Designing a minibinder against a Mut7-C RNAse domain-containing protein

The target, a Mut7-C RNAse domain-containing protein from a marine sediment metagenome: MKQYNPQSLTKNDSERPIFIVDMMLGRLARYLRIFGYDVLYFQKISDEDLVNKAESESRIVLTRDSRMIRRSPFKYGRVKFLFIRHDKVLKQLEQLVKELNLELKINLIRCIECNQILKKVDKERAKGKVPIFVYKSITNFAYCSNCDKYYWSGSHLELMNRRFSSLLK

The starting binder, 75 residues long: MEEVMKKVLEMLEAGDASVLEFVKKYAAKLSEDELKKFRHMFLEPAKEATNPQIKMFLESQIEFLKLLNIEDDEN

Co-folded model of the target and the binder:
């Protein structure tokens, strides 16, 4: 079965691949969201519903289930997919970089919990909502209204980017 | 590592804002196994904390250390 090859994708953020992952790939979904990708993950979803959602929204299916990709939408090319060959998230990310040419740089674009696009907010909005030492030292906050959760940039994101760059070589 | 956690708790009790950078700098030197052990040392203090600001800080560091440890199967 032929896997998706995104040669036609540009570096335009509006044309970046968007994904839906099977239930076994929840951690992969979280890390892809950290890197700013639109990724759907449902803890409970039938194979049929997952495939229908992928088709209706033109999402690439990431799966470790070889039986799922035998379904007719994949067989006849209506739904794009990539079979994930590894069980460790780091190796899964390495495969995605190699096969889809993904850029893996941490940004404050997507909520890691719910996939909503984060909104930049003034520091005053975060007062009392983040630890006091974070509030005192951080000026840039992003907010997920669905989760009522604040994210912040700074040296912690820089540490994470350096660490992940080193590990993903 | 127990001495580092003792220092973190002392800094929190003293209201020392440099604790945020202290935890980050220490975590930066840790292996994946050490990150897991370090994160686990925060669990009981976070559960037992009565000061809401201290509790919130400890919980935020648990989340940070979880994300930092990409190879940890427990995440």

The site on the target is largely helical. It runs from a patch around Pro131 and Phe133, along a helix bearing His156, Leu159, Met160 and Arg163, to Arg27, Tyr31, Lys88 and Leu90. The binder covers it mainly with helices 2 and 4 and a C-terminal tail.

All structures and binding outcomes here are computed, not measured. Each trial makes substitutions in the running best, which is initially the starting binder, and is compared with it.

Trial 1 makes A28E in helix 2, where the alanine rests against target Leu159. Predicted affinity is about the same, and the substitution is not kept. The glutamate still touches Leu159 and adds a salt bridge to target Arg162, but binder Phe64 loses contact with Leu159. The gain and loss may cancel.

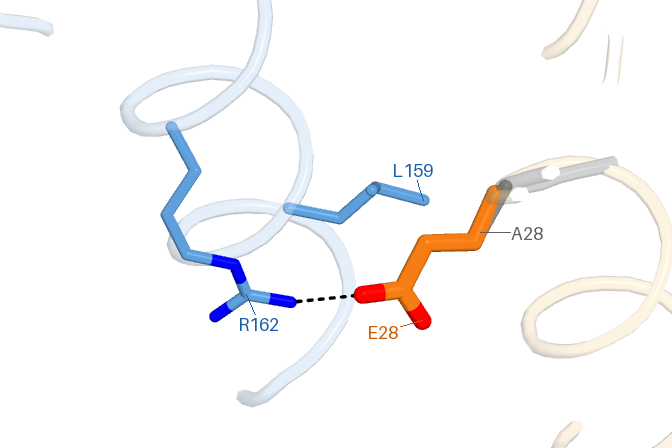
A28E beside target Leu159 and Arg162, with the old side chain gray, the new one orange and target residues blue. The close-ups each come from a single predicted structure, whose polar contacts are dashed; some don't hold up in repeat predictions, and the text doesn't count them.

Trial 2, Q53M, replaces a helix 4 glutamine that lies against target Ile132 and hydrogen-bonds to its backbone. The variant ranks about level with the running best and is set aside. The binder adopts a different pose, with the methionine among mostly hydrophobic target residues, including Ile34, Ile112, Leu157 and Met160. The tie therefore says little about methionine in the original setting.

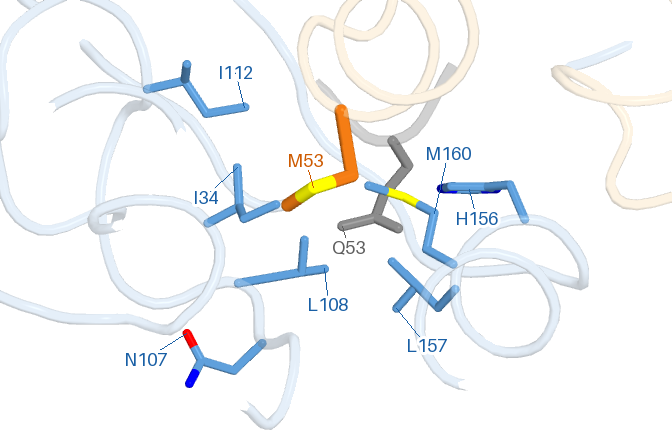
Q53M, with the old binder overlaid on the new pose, near target Ile34, Ile112, His156, Leu157 and Met160.

Trial 3 makes D73L in the tail, where the aspartate forms a salt bridge with target Lys88. Predicted binding is weaker, so aspartate stays. The leucine finds no lasting partner, the pose shifts, and binder Phe64 parts from target Leu159 and Met160. The charge pair probably helps hold the binder in place.

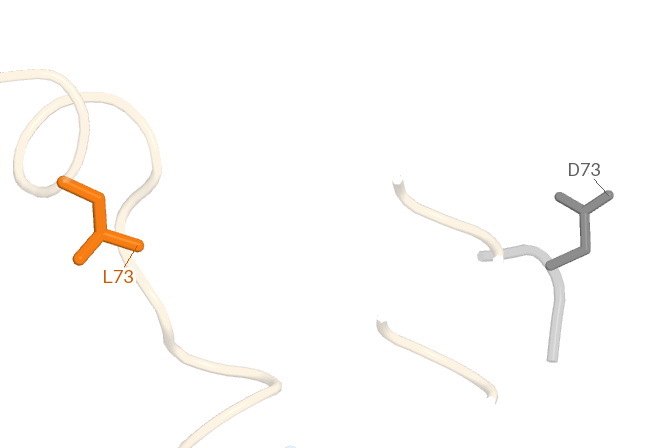
D73L, with the old binder overlaid on the new pose and no target residue near enough to draw.

Trial 4, E21M, changes a helix 2 glutamate that only grazes target Ser155. Predicted affinity hardly moves, and the running best stands. Methionine grazes the same serine, apparently finding no surface against which to bury its nonpolar side chain.

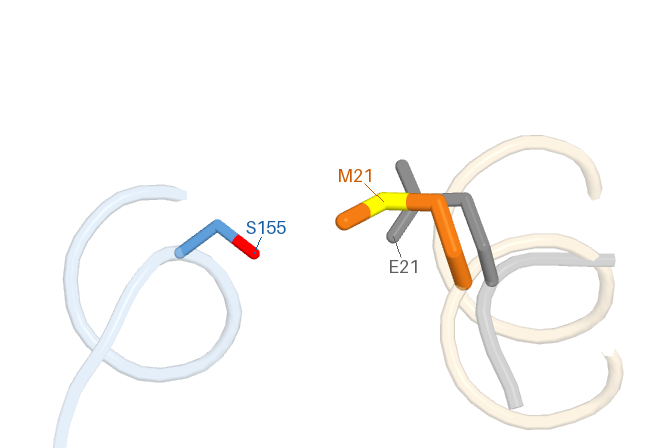
E21M beside target Ser155.

Trial 5 combines K24R and F57V. Binder Lys24, in helix 2, lies against target Ser155 and His156 and hydrogen-bonds to the serine, while binder Phe57, in helix 4, meets target Pro131 and Phe133. The pair ranks far lower and is dropped. No reliable pose emerges. Valine may be too small to replace the ring, or arginine may fit poorly, but the two effects cannot be separated.

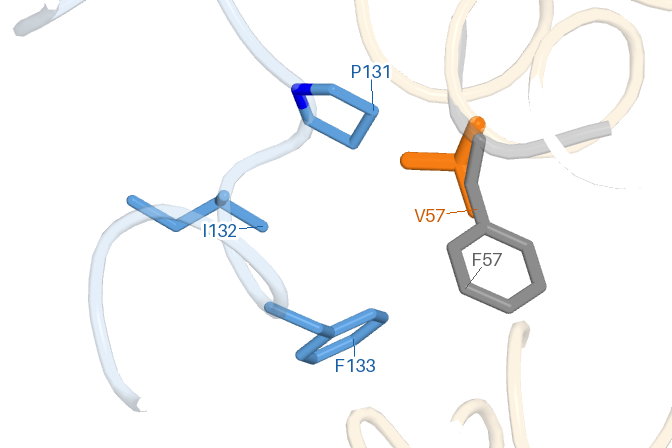
F57V, with the variant overlaid on the earlier pose, near target Pro131, Ile132 and Phe133.

Trial 6, E21D, shortens the glutamate that brushes target Ser155. Predicted binding is essentially unchanged, and glutamate is retained. The aspartate has no persistent target contact. Elsewhere binder Glu63 gains a salt bridge to target Lys149, with no evident benefit.

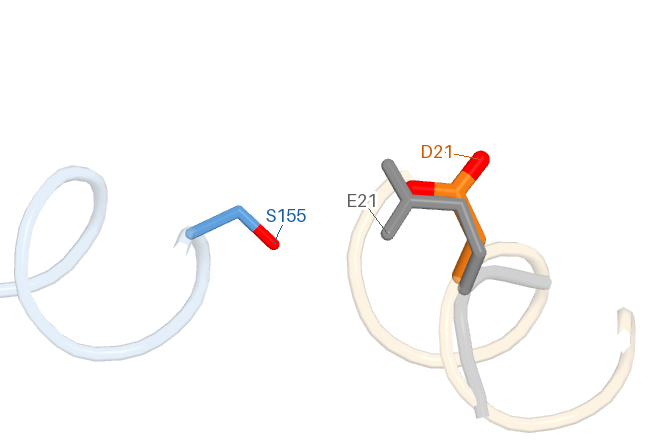
E21D beside target Ser155.

Trial 7 pairs L20N with D72W. The leucine, in helix 2, touches target Val134 and His156, and the aspartate, in the tail, hydrogen-bonds through its backbone to target Arg27. Predicted affinity is far lower, and neither substitution is kept. The binder sits differently, with the asparagine hydrogen-bonded to target Arg163 and the tryptophan lacking a steady partner. Loss of hydrophobic packing is a plausible cause, though either change could be responsible.

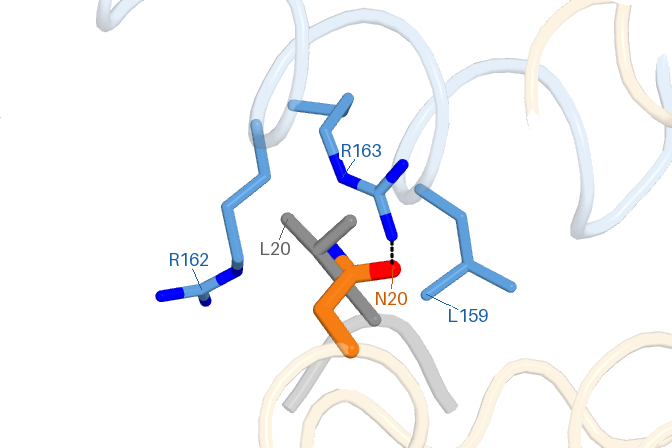
L20N, with the old binder overlaid on the new pose, near target Leu159, Arg162 and Arg163.

Trial 8 makes L35F and E71A. Binder Leu35, in helix 3, just reaches target Arg163, and binder Glu71, in the tail, leans on target Leu90. Together they are predicted to destabilize the complex greatly, and both are discarded. The binder cannot be placed with confidence, so there are no contacts to show whether the added bulk or the trimmed side chain matters more.

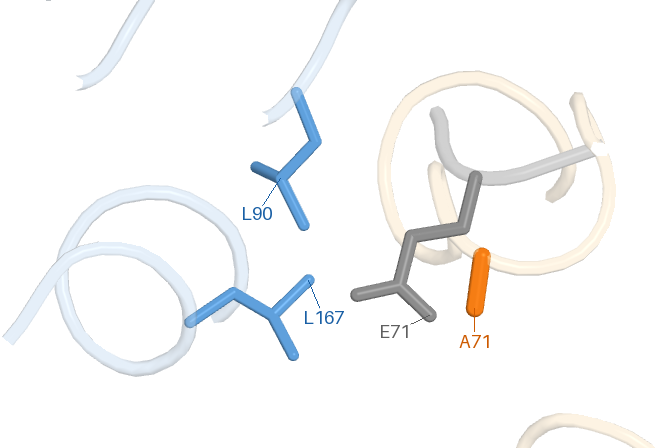
E71A near target Leu90 and Leu167.

Trial 9 makes L68Y at the end of helix 4. The leucine nestles against target Leu159, Met160 and Arg163, and its backbone hydrogen-bonds to that arginine. The variant ranks lower, so leucine remains. Tyrosine keeps these neighbors but loses the hydrogen bond, and binder Leu20 separates from target Val134 and His156. The larger ring probably disturbs the fit more than new contacts elsewhere can repay, among them a salt bridge from binder Lys24 to target Glu158.

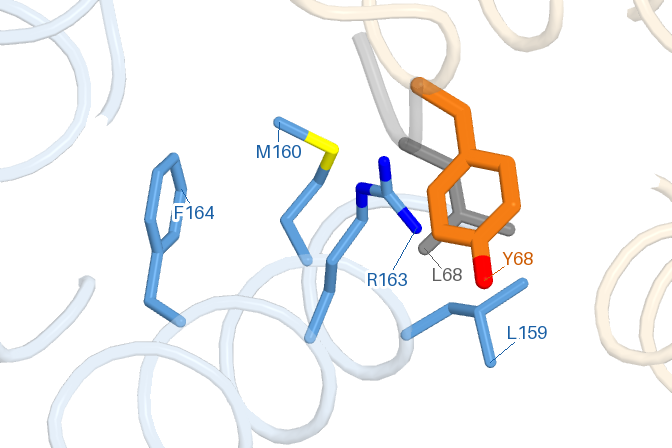
L68Y among target Leu159, Met160, Arg163 and Phe164.

Trial 10, F64S, replaces a helix 4 phenylalanine that contacts target His156, Leu159 and Met160. Predicted binding is much weaker, and the substitution is rejected. The pose is too uncertain to interpret, but a small polar serine would likely leave this largely hydrophobic patch uncovered.

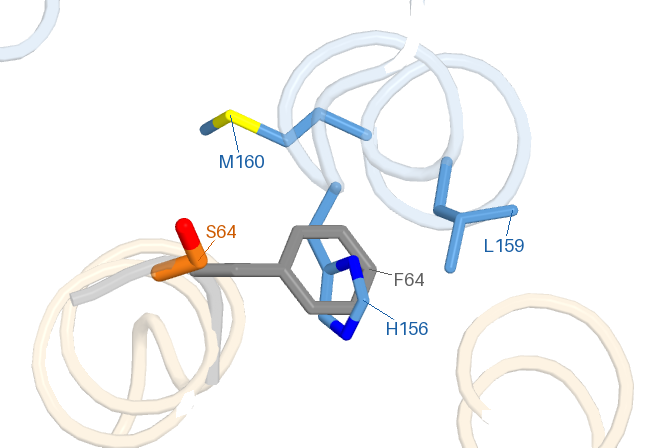
F64S near target His156, Leu159 and Met160.

Trial 11 combines F42M and M56Q. Binder Phe42, in helix 3, has no regular target contact, and binder Met56, in helix 4, lies on target Val130 and Pro131. Predicted affinity is higher, and the double variant becomes the running best. The new methionine also lacks a steady target partner, while the glutamine preserves the old packing and hydrogen-bonds to the backbone of target Lys129. Binder Ala17 trades target Phe133 for Lys136 and a hydrogen bond to Ser137, and binder Leu20 gains target Ile138. An amide that reaches exposed backbone is an attractive explanation, but neither substitution is tested alone.

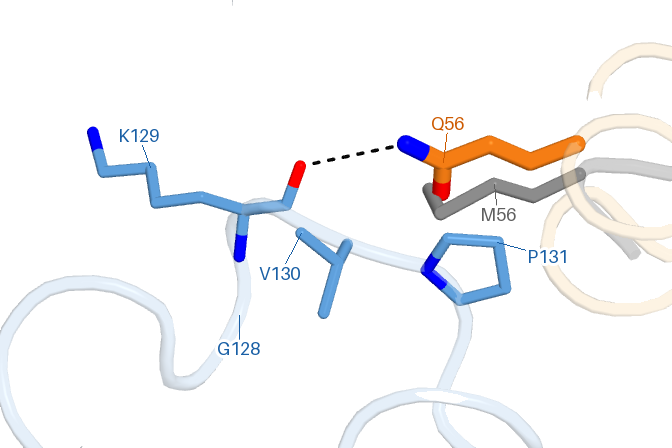
M56Q beside target Gly128, Lys129, Val130 and Pro131.

Trial 12, L20Q, alters the leucine that now touches target Val134, Ile138 and His156. The design ranks far lower, and leucine is kept. Glutamine still reaches Val134 and His156 and hydrogen-bonds to target Ser137, but it loses Ile138, and binder Ala17 loses its own bond to Ser137. The position appears to need nonpolar packing, for which a new hydrogen bond is a poor exchange.

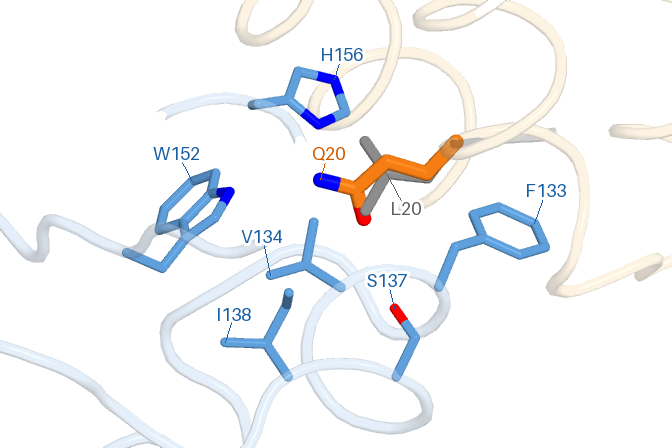
L20Q among target Phe133, Val134, Ser137, Ile138, Trp152 and His156.

Trial 13, F64Y, adds a hydroxyl to the ring that sits on target His156, Leu159 and Met160. This is predicted to destabilize the complex severely and is not carried forward. Tyrosine loses Met160, and binder helix 2 gives up contacts with target Ser155, His156 and Leu159. Burying a hydroxyl costs both room and hydration. Taken with F64S, the result suggests that this position needs a large side chain with no polar tip.

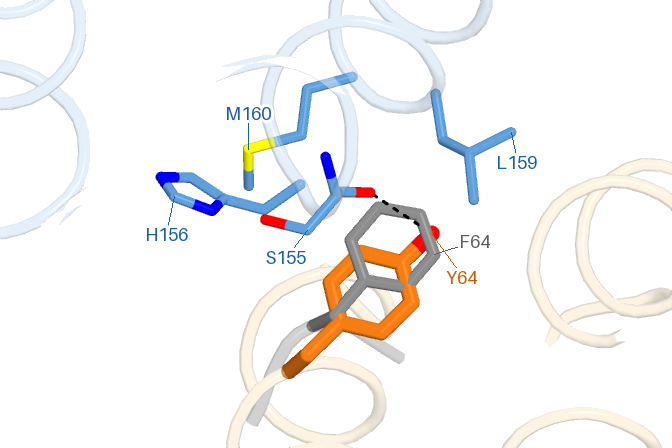
F64Y near target Ser155, His156, Leu159 and Met160.

Trial 14 makes K24L. In the running best, this lysine rests on target Ser155 and His156 without its earlier hydrogen bond. Predicted binding is stronger, and K24L joins the running best. Leucine touches the same residues, although binder Leu20 loses His156. The lysine was probably contributing mainly its hydrocarbon stem, and leucine can offer similar packing with less flexibility and no charge to strip of water.

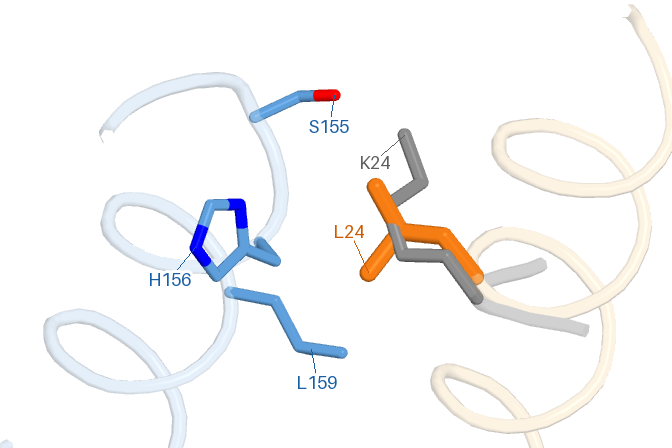
K24L beside target Ser155, His156 and Leu159.

Trial 15, Q53D, returns to the glutamine that touches target Ile132 and hydrogen-bonds to its backbone. The substitution is predicted to stabilize the complex and is adopted. Aspartate stays against Ile132 without the hydrogen bond, and binder Ile54 loses contact with target Phe133. These contacts do not explain the gain.

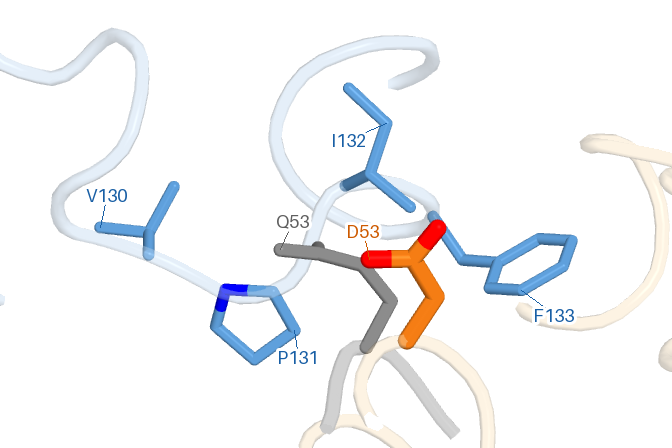
Q53D near target Val130, Pro131, Ile132 and Phe133.

Trial 16, E21Y, replaces a glutamate that by now hydrogen-bonds to target Ser155. Predicted affinity is much lower, so glutamate stays. Tyrosine instead lies against target Ser137 and bonds to its backbone, while binder Leu24 loses target Ser155, and binder Phe64 and Leu68 both lose target Leu159. Since methionine and aspartate are tolerated here in the starting binder, the bulky ring may be unsettling its neighbors, though the more recently formed Ser155 bond could also matter.

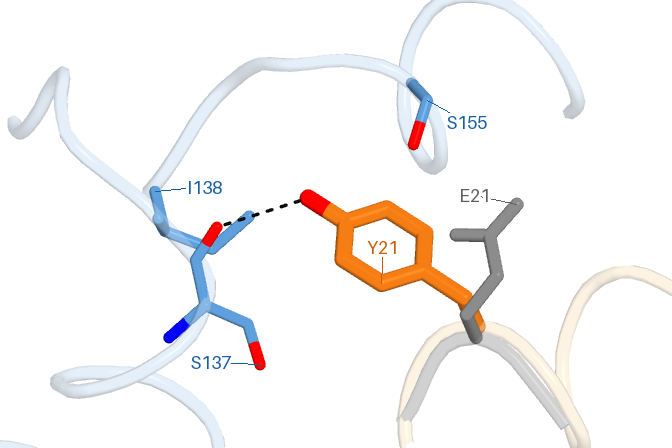
E21Y near target Ser137, Ile138 and Ser155.

Trial 17 makes E32I in helix 3, where the glutamate forms a salt bridge with target Arg163. The variant ranks lower and is not kept. Isoleucine only skims the arginine, and binder Leu35 loses its contact with it. A nonpolar side chain cannot pair with that positive charge, which likely accounts for the drop.

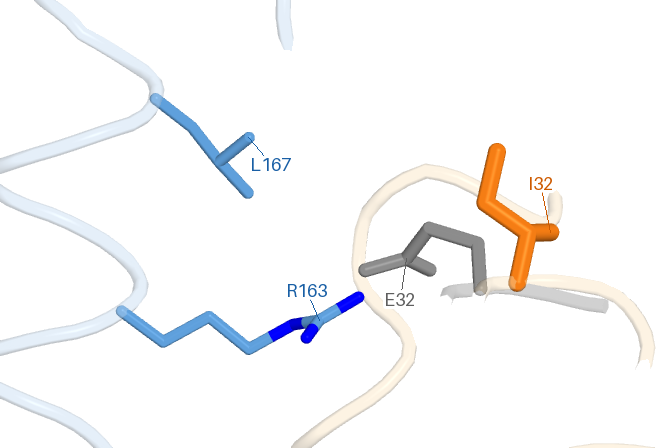
E32I beside target Arg163 and Leu167.

The overall best is the design from trial 15, which carries K24L, F42M, Q53D and M56Q. It ranks far higher than the starting binder, and its interface is predicted with confidence.

Its sequence: MEEVMKKVLEMLEAGDASVLEFVLKYAAKLSEDELKKFRHMMLEPAKEATNPDIKQFLESQIEFLKLLNIEDDEN

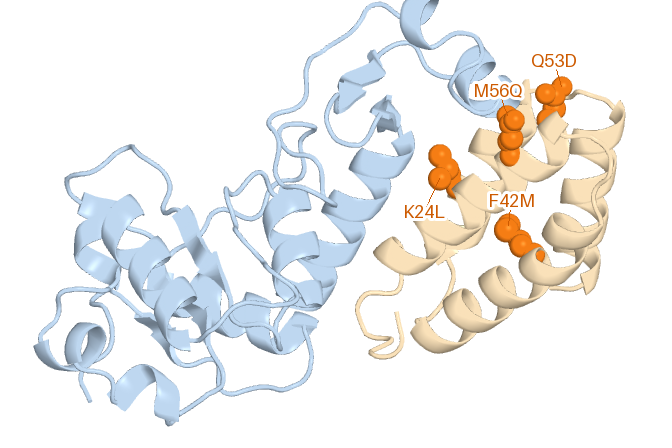
The whole final complex, with the target pale blue, the binder pale orange and the side chains changed by K24L, F42M, Q53D and M56Q as orange spheres.

Against this target, the predictions favor a nonpolar face along the helix from target Ser155 to Arg163. Binder Phe64 supplies a large ring, with Leu68 and Leu24 as aliphatic neighbors. Binder position 20 likewise favors leucine, next to target Ile138. Binder Leu12, Val19 and Phe57 gather around target Phe133, and binder Leu67 and Ile70 cover the region near target Tyr31, although no trial isolates their contributions.

Around this core, the predictions favor acidic side chains facing basic ones: binder Glu32 with target Arg163, and binder Asp73 with target Lys88. They also favor aspartate at binder position 53, for unclear reasons, and glutamine at 56 together with methionine at 42. The changes to avoid are polar side chains at binder positions 20 and 64, tyrosine at 21, 64 or 68, and hydrophobic replacements for the acids at 32 and 73. An added hydrogen bond or salt bridge should not be expected to strengthen binding when it costs packing in the core.